# Designing a minibinder against an Mrr restriction endonuclease domain

The binder covers a patch of strands, neighboring loops and a helical edge on a type IV Mrr domain-containing restriction endonuclease from Lentibacillus sp. JNUCC-1. This surface mixes hydrophobic side chains with acidic and basic ones, and the 63-residue binder meets it with its second and third helices. All structures and changes in binding come from computer modelling, with no laboratory measurement.

Target: MARRHFRLQRKQKEAELRKQELERLGNLNSLKKMTPIDFEYYISDLFHQMGFDAHVTKATGDGGKDILIYKKDFHAIIECKRYVKQKVTRPHVQKFYSAIIDCKADKGYIITTGEFTAQAISYAIGKSIVLIDGRRLIRIIEDITQGAEQGAHADMILRLT

Starting binder: DEEELEEIRRAGRRESSKAGQKAAVLMLRLSKRGRSRRTRRLLRRAQRLYERYRRLYREQQRQ

Predicted structure:
């Protein structure tokens, strides 16, 4: 058998195992138990499963858990907030918007296991900021890991279309 | 820093999409380092390289 054939079969098995792990941990109880860094890598793997190049970038500051996603010429930054009881507030979203501008990003995503305040949601309206709460995050994970389709529902939630 | 900027330029001679990606990673890293004059200068340089290679990529796709 050709070496290319075996290499492709191994790659397919590895990808399926990563998808199964994404599905296994794709519930709020499991996500909220992760360390913040494990949550960042989970989100990075999720976007990689969607076909993005994803990079977890450790900032020197203590506030940012940042992911960069890139596909062709689409560029976005992601901030993860693995919250149990806290809500993401307007000042946090405002600070993140400054980073979107500095990075020349097409969009920015704040992804949390929790919720956003009404003020945070209001601030994001009309801006290149997409707020993903825990409920929407679970729907994205389910669409990517459990469907045979191209992730059309996830694309709609992420405003990629 | 200066070495990363040169790496971006070398990548850009061959693959504009990879150069754009490298510039994007550098911009994110620099955006988190604070607001010193040196950091802002490096950020602006990374931004210019990013825009250059993004534009070149898009032009290549139209041909």
């Amino acid at each position: 058998m050709a070496r290319r054939h075996f290499r492709l079969q191994r790659k397919q098995k590895e990808a399926e195992l990563r998808k199964q792990e994404l599905e296994r941990l794709g519930n709020l109880n499991s996500l909220k138990k992760m360390t913040p860094i494990d949550f960042e890598y989970y989100i990075s793997d999720l976007f990689h499963q969607m076909g993005f190049d994803a990079h977890v970038t450790k900032a020197t500051g203590d506030g940012g858990k940042d992911i960069l996603i890139y596909k062709k010429d689409f560029h976005a930054i992601i901030e993860c907030k693995r919250y149990v009881k806290q809500k993401v507030t307007r000042p946090h979203v405002q600070k993140f918007y400054s980073a979107i501008i500095d990075c020349k990003a097409d969009k920015g995503y704040i992804i949390t296991t929790g919720e956003f305040t009404a003020q945070a949601i209001s601030y994001a309206i009309g801006k290149s900021i997409v707020l993903i709460d825990g409920r929407r995050l679970i729907r994205i994970i389910e669409d990517i890991t459990q469907g045979a389709e191209q992730g059309a529902h996830a694309d709609m939630i992420l405003r990629l279309t | 820093d200066e070495e990363e900027l040169e790496e971006i330029r070398r990548a850009g001679r061959r693959e504009s999409s990879k150069a754009g990606q490298k510039a994007a990673v550098l911009m994110l890293r620099l955006s988190k380092r604070g607001r010193s004059r040196r950091t802002r200068r490096l950020l602006r340089r990374a931004q210019r390289l990013y825009e250059r290679y993004r534009r070149l990529y898009r032009e290549q796709q139209r041909q």

Each mutant is made from, and compared with, the working design: the best so far. Residues belong to the binder unless marked as the target's.

## Glutamate in place of Lys32, serine in place of Arg54

What happens when two positive charges go?

Prediction: Binding is expected to be much weaker, and the model finds no reliable placement. Lys32 in the second helix pairs with target Asp66, and Arg54 in the third with target Asp106. Glutamate would repel its acidic neighbor, while serine cannot form a salt bridge.

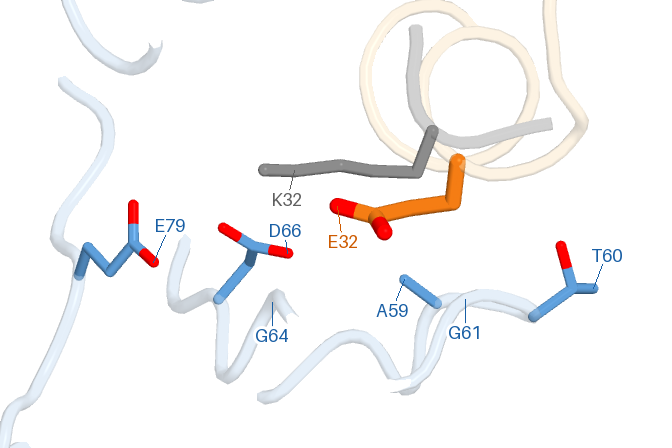
Glutamate 32, overlaid on the earlier pose near target Asp66, with the old side chain gray, the new orange and target residues blue. The close-ups each come from a single predicted structure, whose polar contacts are dashed; only those that persist from model to model count as bonds in the text.

## Threonine in place of Tyr50, glycine in place of Arg54

How does the third helix respond to smaller residues?

Prediction: The mutant underperforms badly in silico, with no dependable pose. Tyr50 hydrogen-bonds to target His75 and rests against it and target Lys104. Threonine probably falls short of both, and glycine removes Arg54's charge.

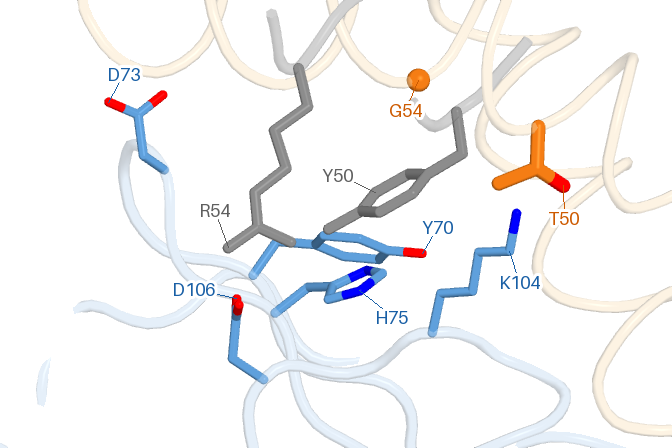
Threonine 50 and glycine 54 with target His75, Lys104 and Asp106.

## Glycine in place of Ala24, threonine in place of Arg54

What does trimming both helices do?

Prediction: Modelled binding is far weaker, and docking is uncertain. Ala24 nestles against target Leu68, Tyr70 and His75. Glycine removes that methyl group and tends to loosen helices, but the loss of Arg54 could also be responsible.

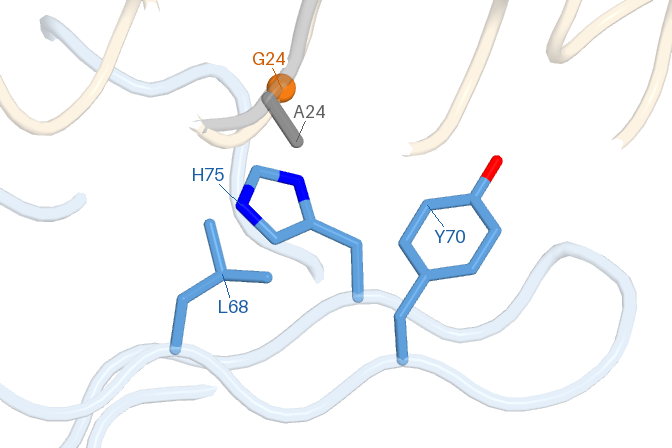
Glycine 24, overlaid on the earlier pose near target Leu68, Tyr70 and His75.

## Aspartate in place of Leu28, valine in place of Arg29, lysine in place of Arg54

How does this reshuffling of charge fare?

Prediction: It underperforms heavily in silico, leaving the pose unresolved. Leu28 lies against target Thr57, Asp66, Leu68, Ile77 and Cys103, a largely nonpolar site where burying aspartate should be costly. Arg29 has no lasting contact, and lysine preserves position 54's charge, though neither change is tested alone.

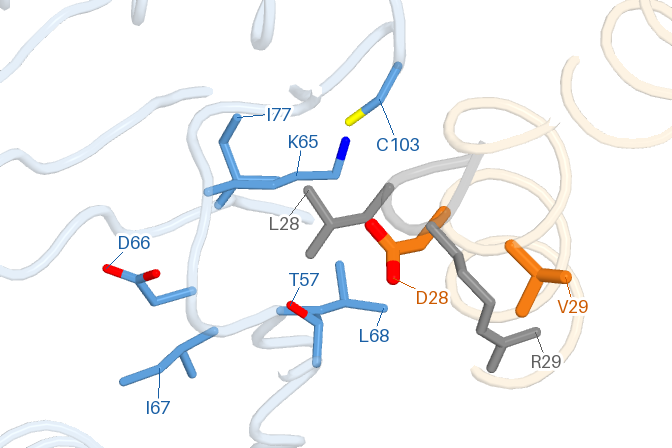
Aspartate 28 and valine 29 with target Thr57, Asp66, Leu68 and Ile77.

## Arginine in place of Gln47, lysine in place of Tyr50

What comes of adding positive charge to the third helix?

Prediction: Expected binding is much weaker, with no convincing complex. Gln47 hydrogen-bonds to the backbone of target Asp102 and, like Tyr50, leans on target Lys104. Both replacements could repel that lysine, and the aromatic ring is gone.

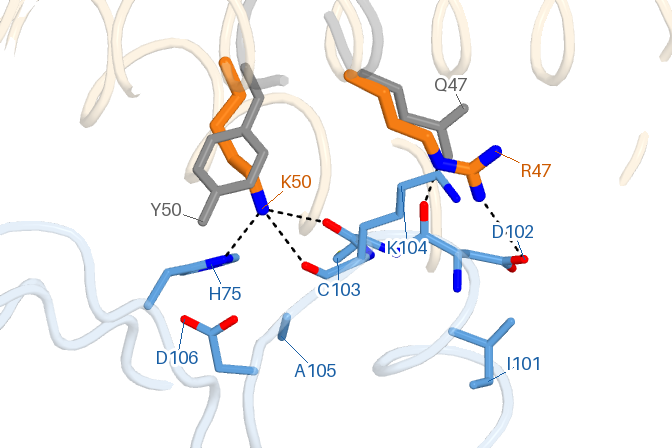
Arginine 47 and lysine 50 with target His75, Asp102 and Lys104.

## Methionine in place of Leu28, phenylalanine in place of Leu43, tryptophan in place of Tyr50

Are these hydrophobic side chains interchangeable?

Prediction: The combination falls far behind in silico and has no settled pose. All three original residues touch the target, Leu43 at target Asp102. The replacements are longer or bulkier, suggesting that shape matters as well as hydrophobicity.

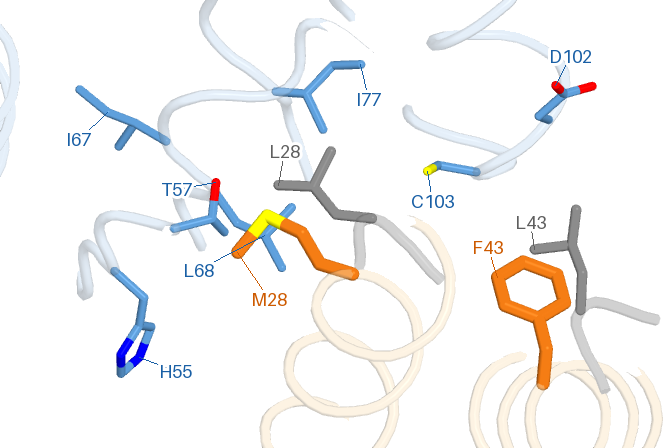
Methionine 28 and phenylalanine 43 with target Leu68, Ile77 and Asp102.

## Alanine in place of Val25, glutamine in place of Arg29, serine in place of Lys32

How does the second helix take shorter side chains?

Prediction: Computed binding is far weaker, and placement is unreliable. Alanine would cover less of target His55 and Leu68 than Val25 does, and serine gives up the salt bridge to target Asp66.

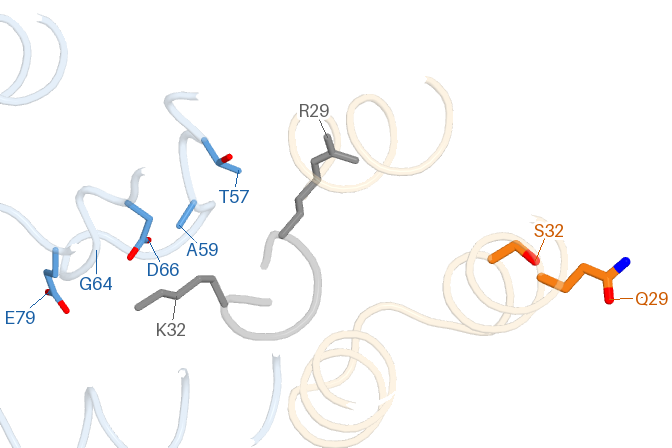
Serine 32 and glutamine 29, overlaid on the earlier pose near target Thr57 and Asp66.

## Glutamate in place of Gln21, aspartate in place of Met27

What do two acids do here?

Prediction: The mutant underperforms severely in silico, without a credible pose. Gln21 touches target Asp53 and Tyr70 and hydrogen-bonds to target His55; glutamate could be repelled by the aspartate. Met27 rests on target Cys103 and Lys104, a nonpolar contact that aspartate would mimic poorly.

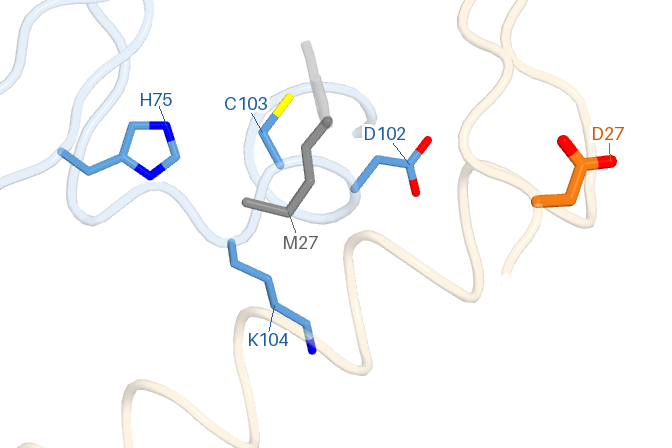
Aspartate 27, overlaid on the earlier pose near target Cys103 and Lys104.

## Glutamine in place of Arg29, tryptophan in place of Glu51

What follows from changing the interface's fringe?

Prediction: Predicted binding is much weaker, with no trustworthy arrangement. Arg29 has no persistent partner and Glu51 only grazes target Lys104, so the contacts do not explain a loss this large.

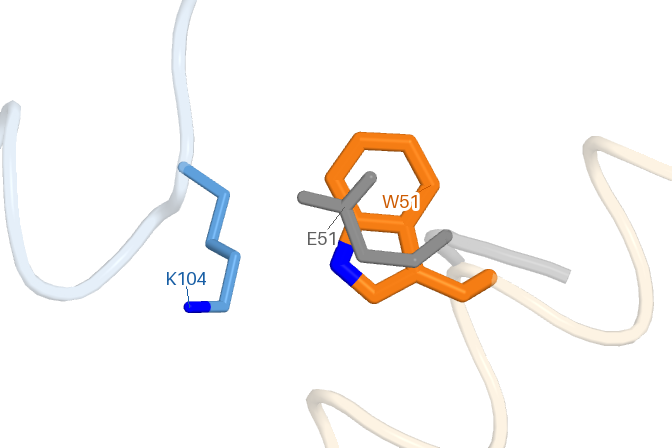
Tryptophan 51 with target Lys104.

## Asparagine in place of Ser17, isoleucine in place of Gly20, histidine in place of Ser31

How do larger residues along the second helix fare?

Prediction: This mutant outperforms the working design in silico and replaces it. Ser31 only brushes target Asp102 and Cys103, whereas His31 lies against target Ser98, Ala99 and Asp102 and hydrogen-bonds to the aspartate.

Neither Asn17 nor Ile20 holds a steady contact, and Ser17's hydrogen bond to the backbone of target Lys72 disappears. Gln21 loses target Asp53 and His55, and Val25 also leaves that histidine. His31's new foothold plausibly outweighs these losses, although replacing glycine may also stiffen the helix.

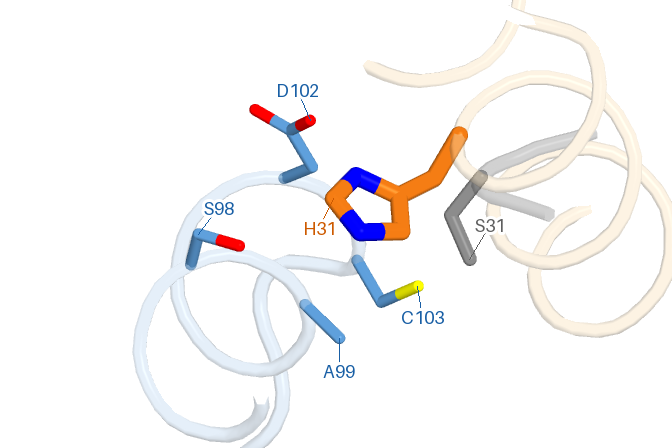
Histidine 31 with target Ser98, Ala99, Asp102 and Cys103.

## Histidine in place of Met27, tryptophan in place of Leu43, phenylalanine in place of Glu51

What is the effect of three new rings?

Prediction: Modelled binding is far weaker, and no clear pose emerges. Rigid rings may fit poorly where Met27 meets target Cys103 and Leu43 meets target Asp102. Phenylalanine also removes the negative charge near target Lys104.

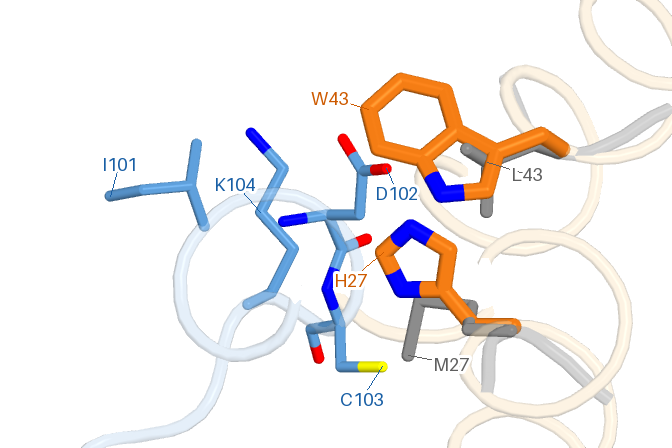
Histidine 27 and tryptophan 43, overlaid on the earlier pose near target Asp102 and Cys103.

## Aspartate in place of Glu15, lysine in place of Arg52

Do charge-preserving mutations away from the interface matter?

Prediction: Computed binding is stronger, and both mutations join the working design. Neither loop position 15 nor helical position 52 steadily touches the target, before or after. Arg54 gains a salt bridge to target Asp73, perhaps through a small shift, but the contacts do not show why.

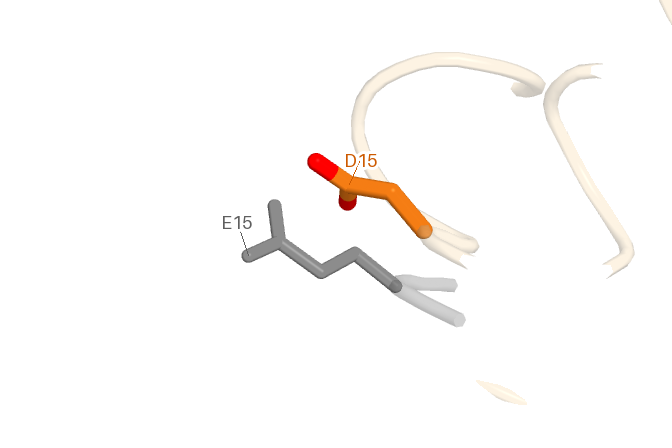
Aspartate 15, with no target residue close enough to draw.

## Histidine in place of Lys32, asparagine in place of Arg54

How do polar groups compare with charged ones?

Prediction: They underperform by a wide margin in silico. His32 hydrogen-bonds to target Asp66 and, through backbone, to target Thr60, but the salt bridge is gone. Arg54 pairs with target Asp73 and Asp106, bonds to the former's backbone and rests on target His75; Asn54 keeps none of this. Hydrogen bonding seems a poor substitute for these charge pairs.

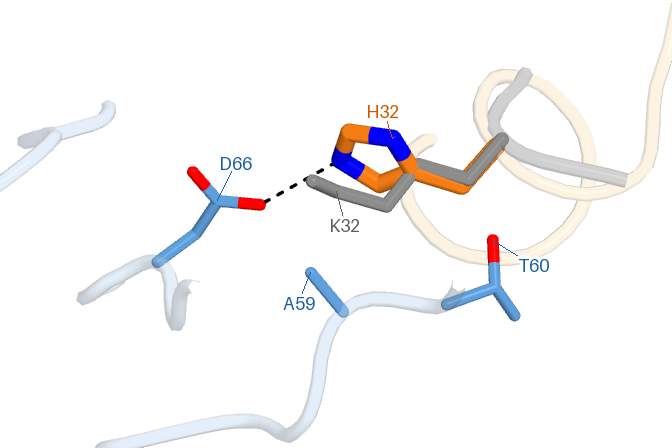
Histidine 32 with target Ala59, Thr60 and Asp66.

## Leucine in place of Gln21, phenylalanine in place of Tyr50

What happens when two contacts turn nonpolar?

Prediction: Expected binding is weaker. Leu21 keeps Gln21's contact with target Tyr70, though Ala24 loses its own. Phe50 still lies against target His75 and Lys104, but without a hydroxyl it forfeits hydrogen bonds to the histidine and the lysine's backbone, a likely contributor.

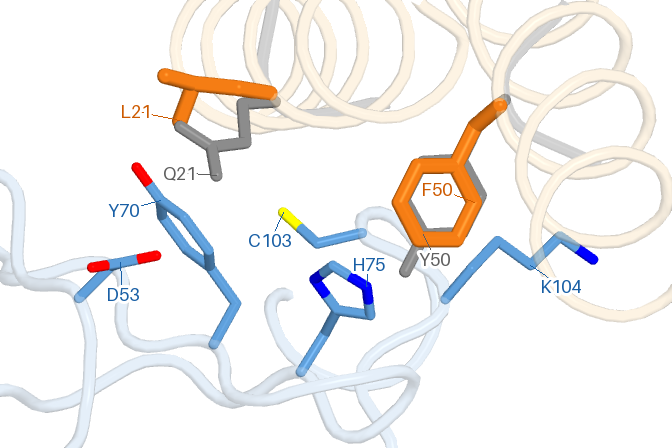
Phenylalanine 50 and leucine 21 with target Tyr70, His75 and Lys104.

## Alanine in place of Arg33, leucine in place of Glu51

How do these helix-friendly residues fare?

Prediction: The mutant trails far behind in silico, with its placement in doubt. Arg33 has no regular partner, but Glu51 now forms a salt bridge with target Lys104. Leucine cannot, making it the likelier cause.

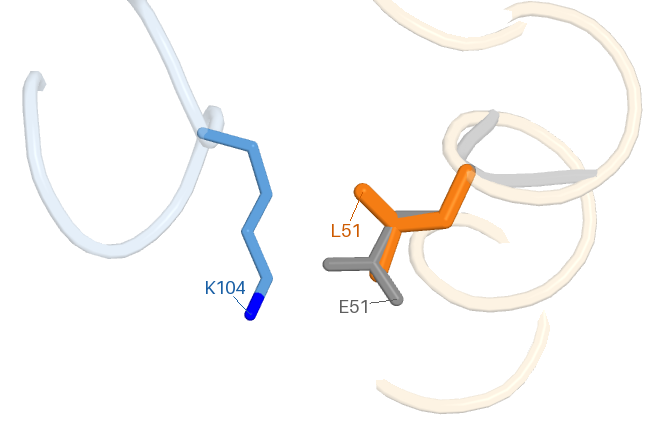
Leucine 51, overlaid on the earlier pose near target Lys104.

## Histidine in place of Ile20, isoleucine in place of Gln21, glutamine in place of Lys32

What does this reworking of the second helix bring?

Prediction: Predicted binding is much weaker, and the pose is undetermined. Ile20 only skims target His75, while branched isoleucine may fit target Tyr70 less well than Gln21. Neutral glutamine also surrenders the charge pair with target Asp66.

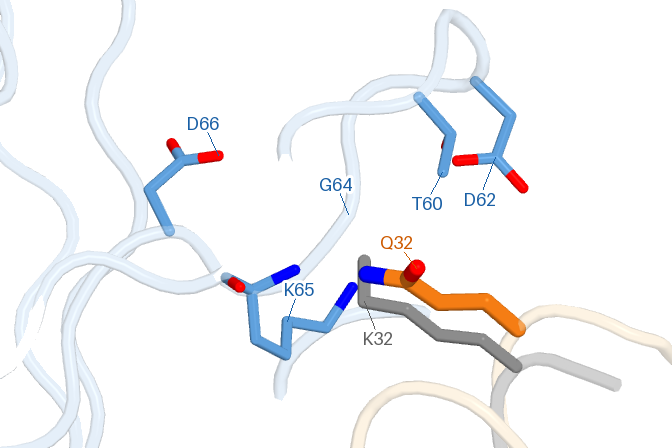
Glutamine 32 with target Thr60, Lys65 and Asp66.

## Arginine in place of Gln21, tyrosine in place of His31

How do longer side chains suit these sites?

Prediction: The mutant underperforms sharply in silico and finds no reliable fit. Tyrosine may be too long for His31's niche at target Ser98, Ala99 and Asp102, and arginine may disturb the contact with target Tyr70.

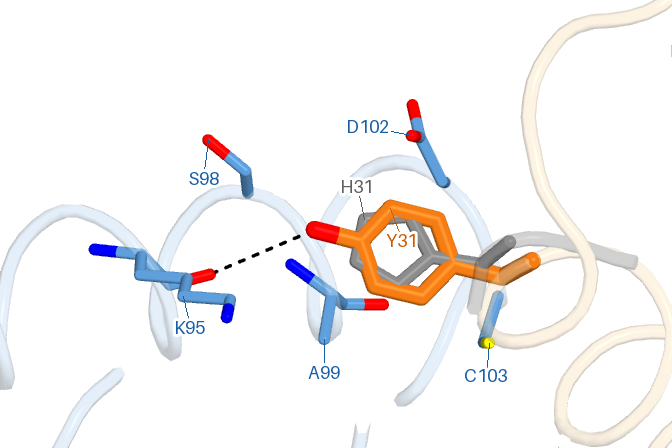
Tyrosine 31 with target Ser98, Ala99 and Asp102.

## Lysine in place of Ile20, glutamine in place of Glu51

What results from adding a base and neutralizing an acid?

Prediction: Modelled binding is weaker. Lys20 trades a glancing contact with target His75 for a hydrogen bond to the backbone of target Lys72. Gln51, however, only brushes target Lys104, and Arg54 swaps its backbone bond to target Asp73 for simple packing. Losing Glu51's salt bridge may outweigh the gain.

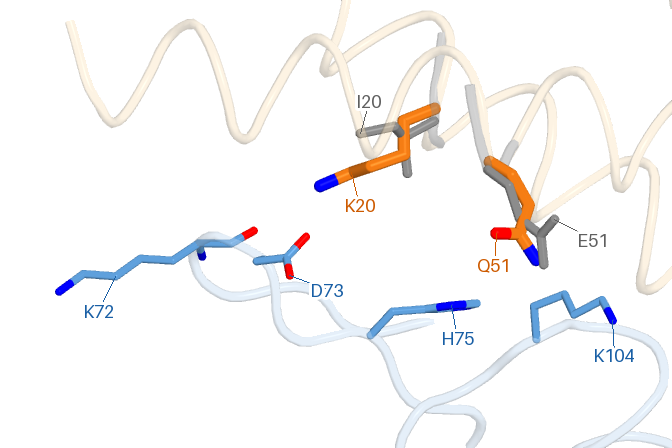
Lysine 20 and glutamine 51 with target Lys72, His75 and Lys104.

## The final design

The best design carries Asp15, Asn17, Ile20, His31 and Lys52. It far outperforms the start in silico, and its interface is predicted with confidence.

Final binder: DEEELEEIRRAGRRDSNKAIQKAAVLMLRLHKRGRSRRTRRLLRRAQRLYEKYRRLYREQQRQ

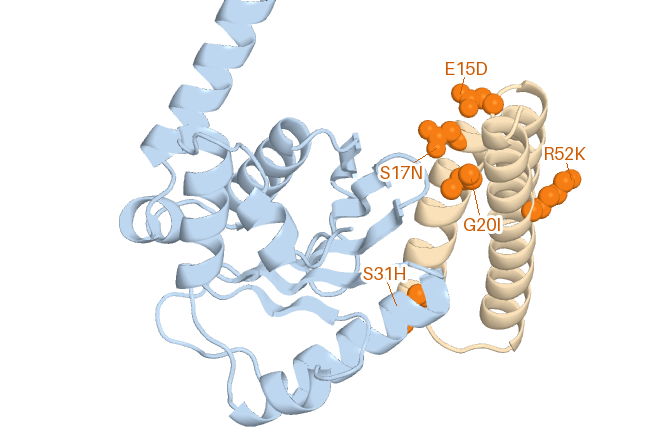
The final complex, with the target pale blue, the binder pale orange and side chains that differ from the start as orange spheres.

## What this target wants

Every mutant combines mutations, so preferences at single positions are inferences.

On the second helix, the predictions favor nonpolar Ala24, Val25, Met27 and Leu28 over target Tyr70, Leu68 and Cys103, with Gln21 also on the tyrosine. They favor His31 against the target helix bearing Asp102, and a positive Lys32 facing target Asp66.

On the third, they favor Leu43 and hydrogen-bonding Gln47 at target Asp102, Tyr50's ring and hydroxyl between target His75 and Lys104, and an acidic Glu51 beside that lysine. Arg54 supplies the reach and charge to bridge target Asp73 and Asp106. Tyr57 and Arg58 also contact the target loop containing Asp73, but are never varied.

The predictions argue against acids at binder positions 21, 27, 28 and 32, larger rings at 31, 43 and 50, and removing the charges at 32, 51 and 54.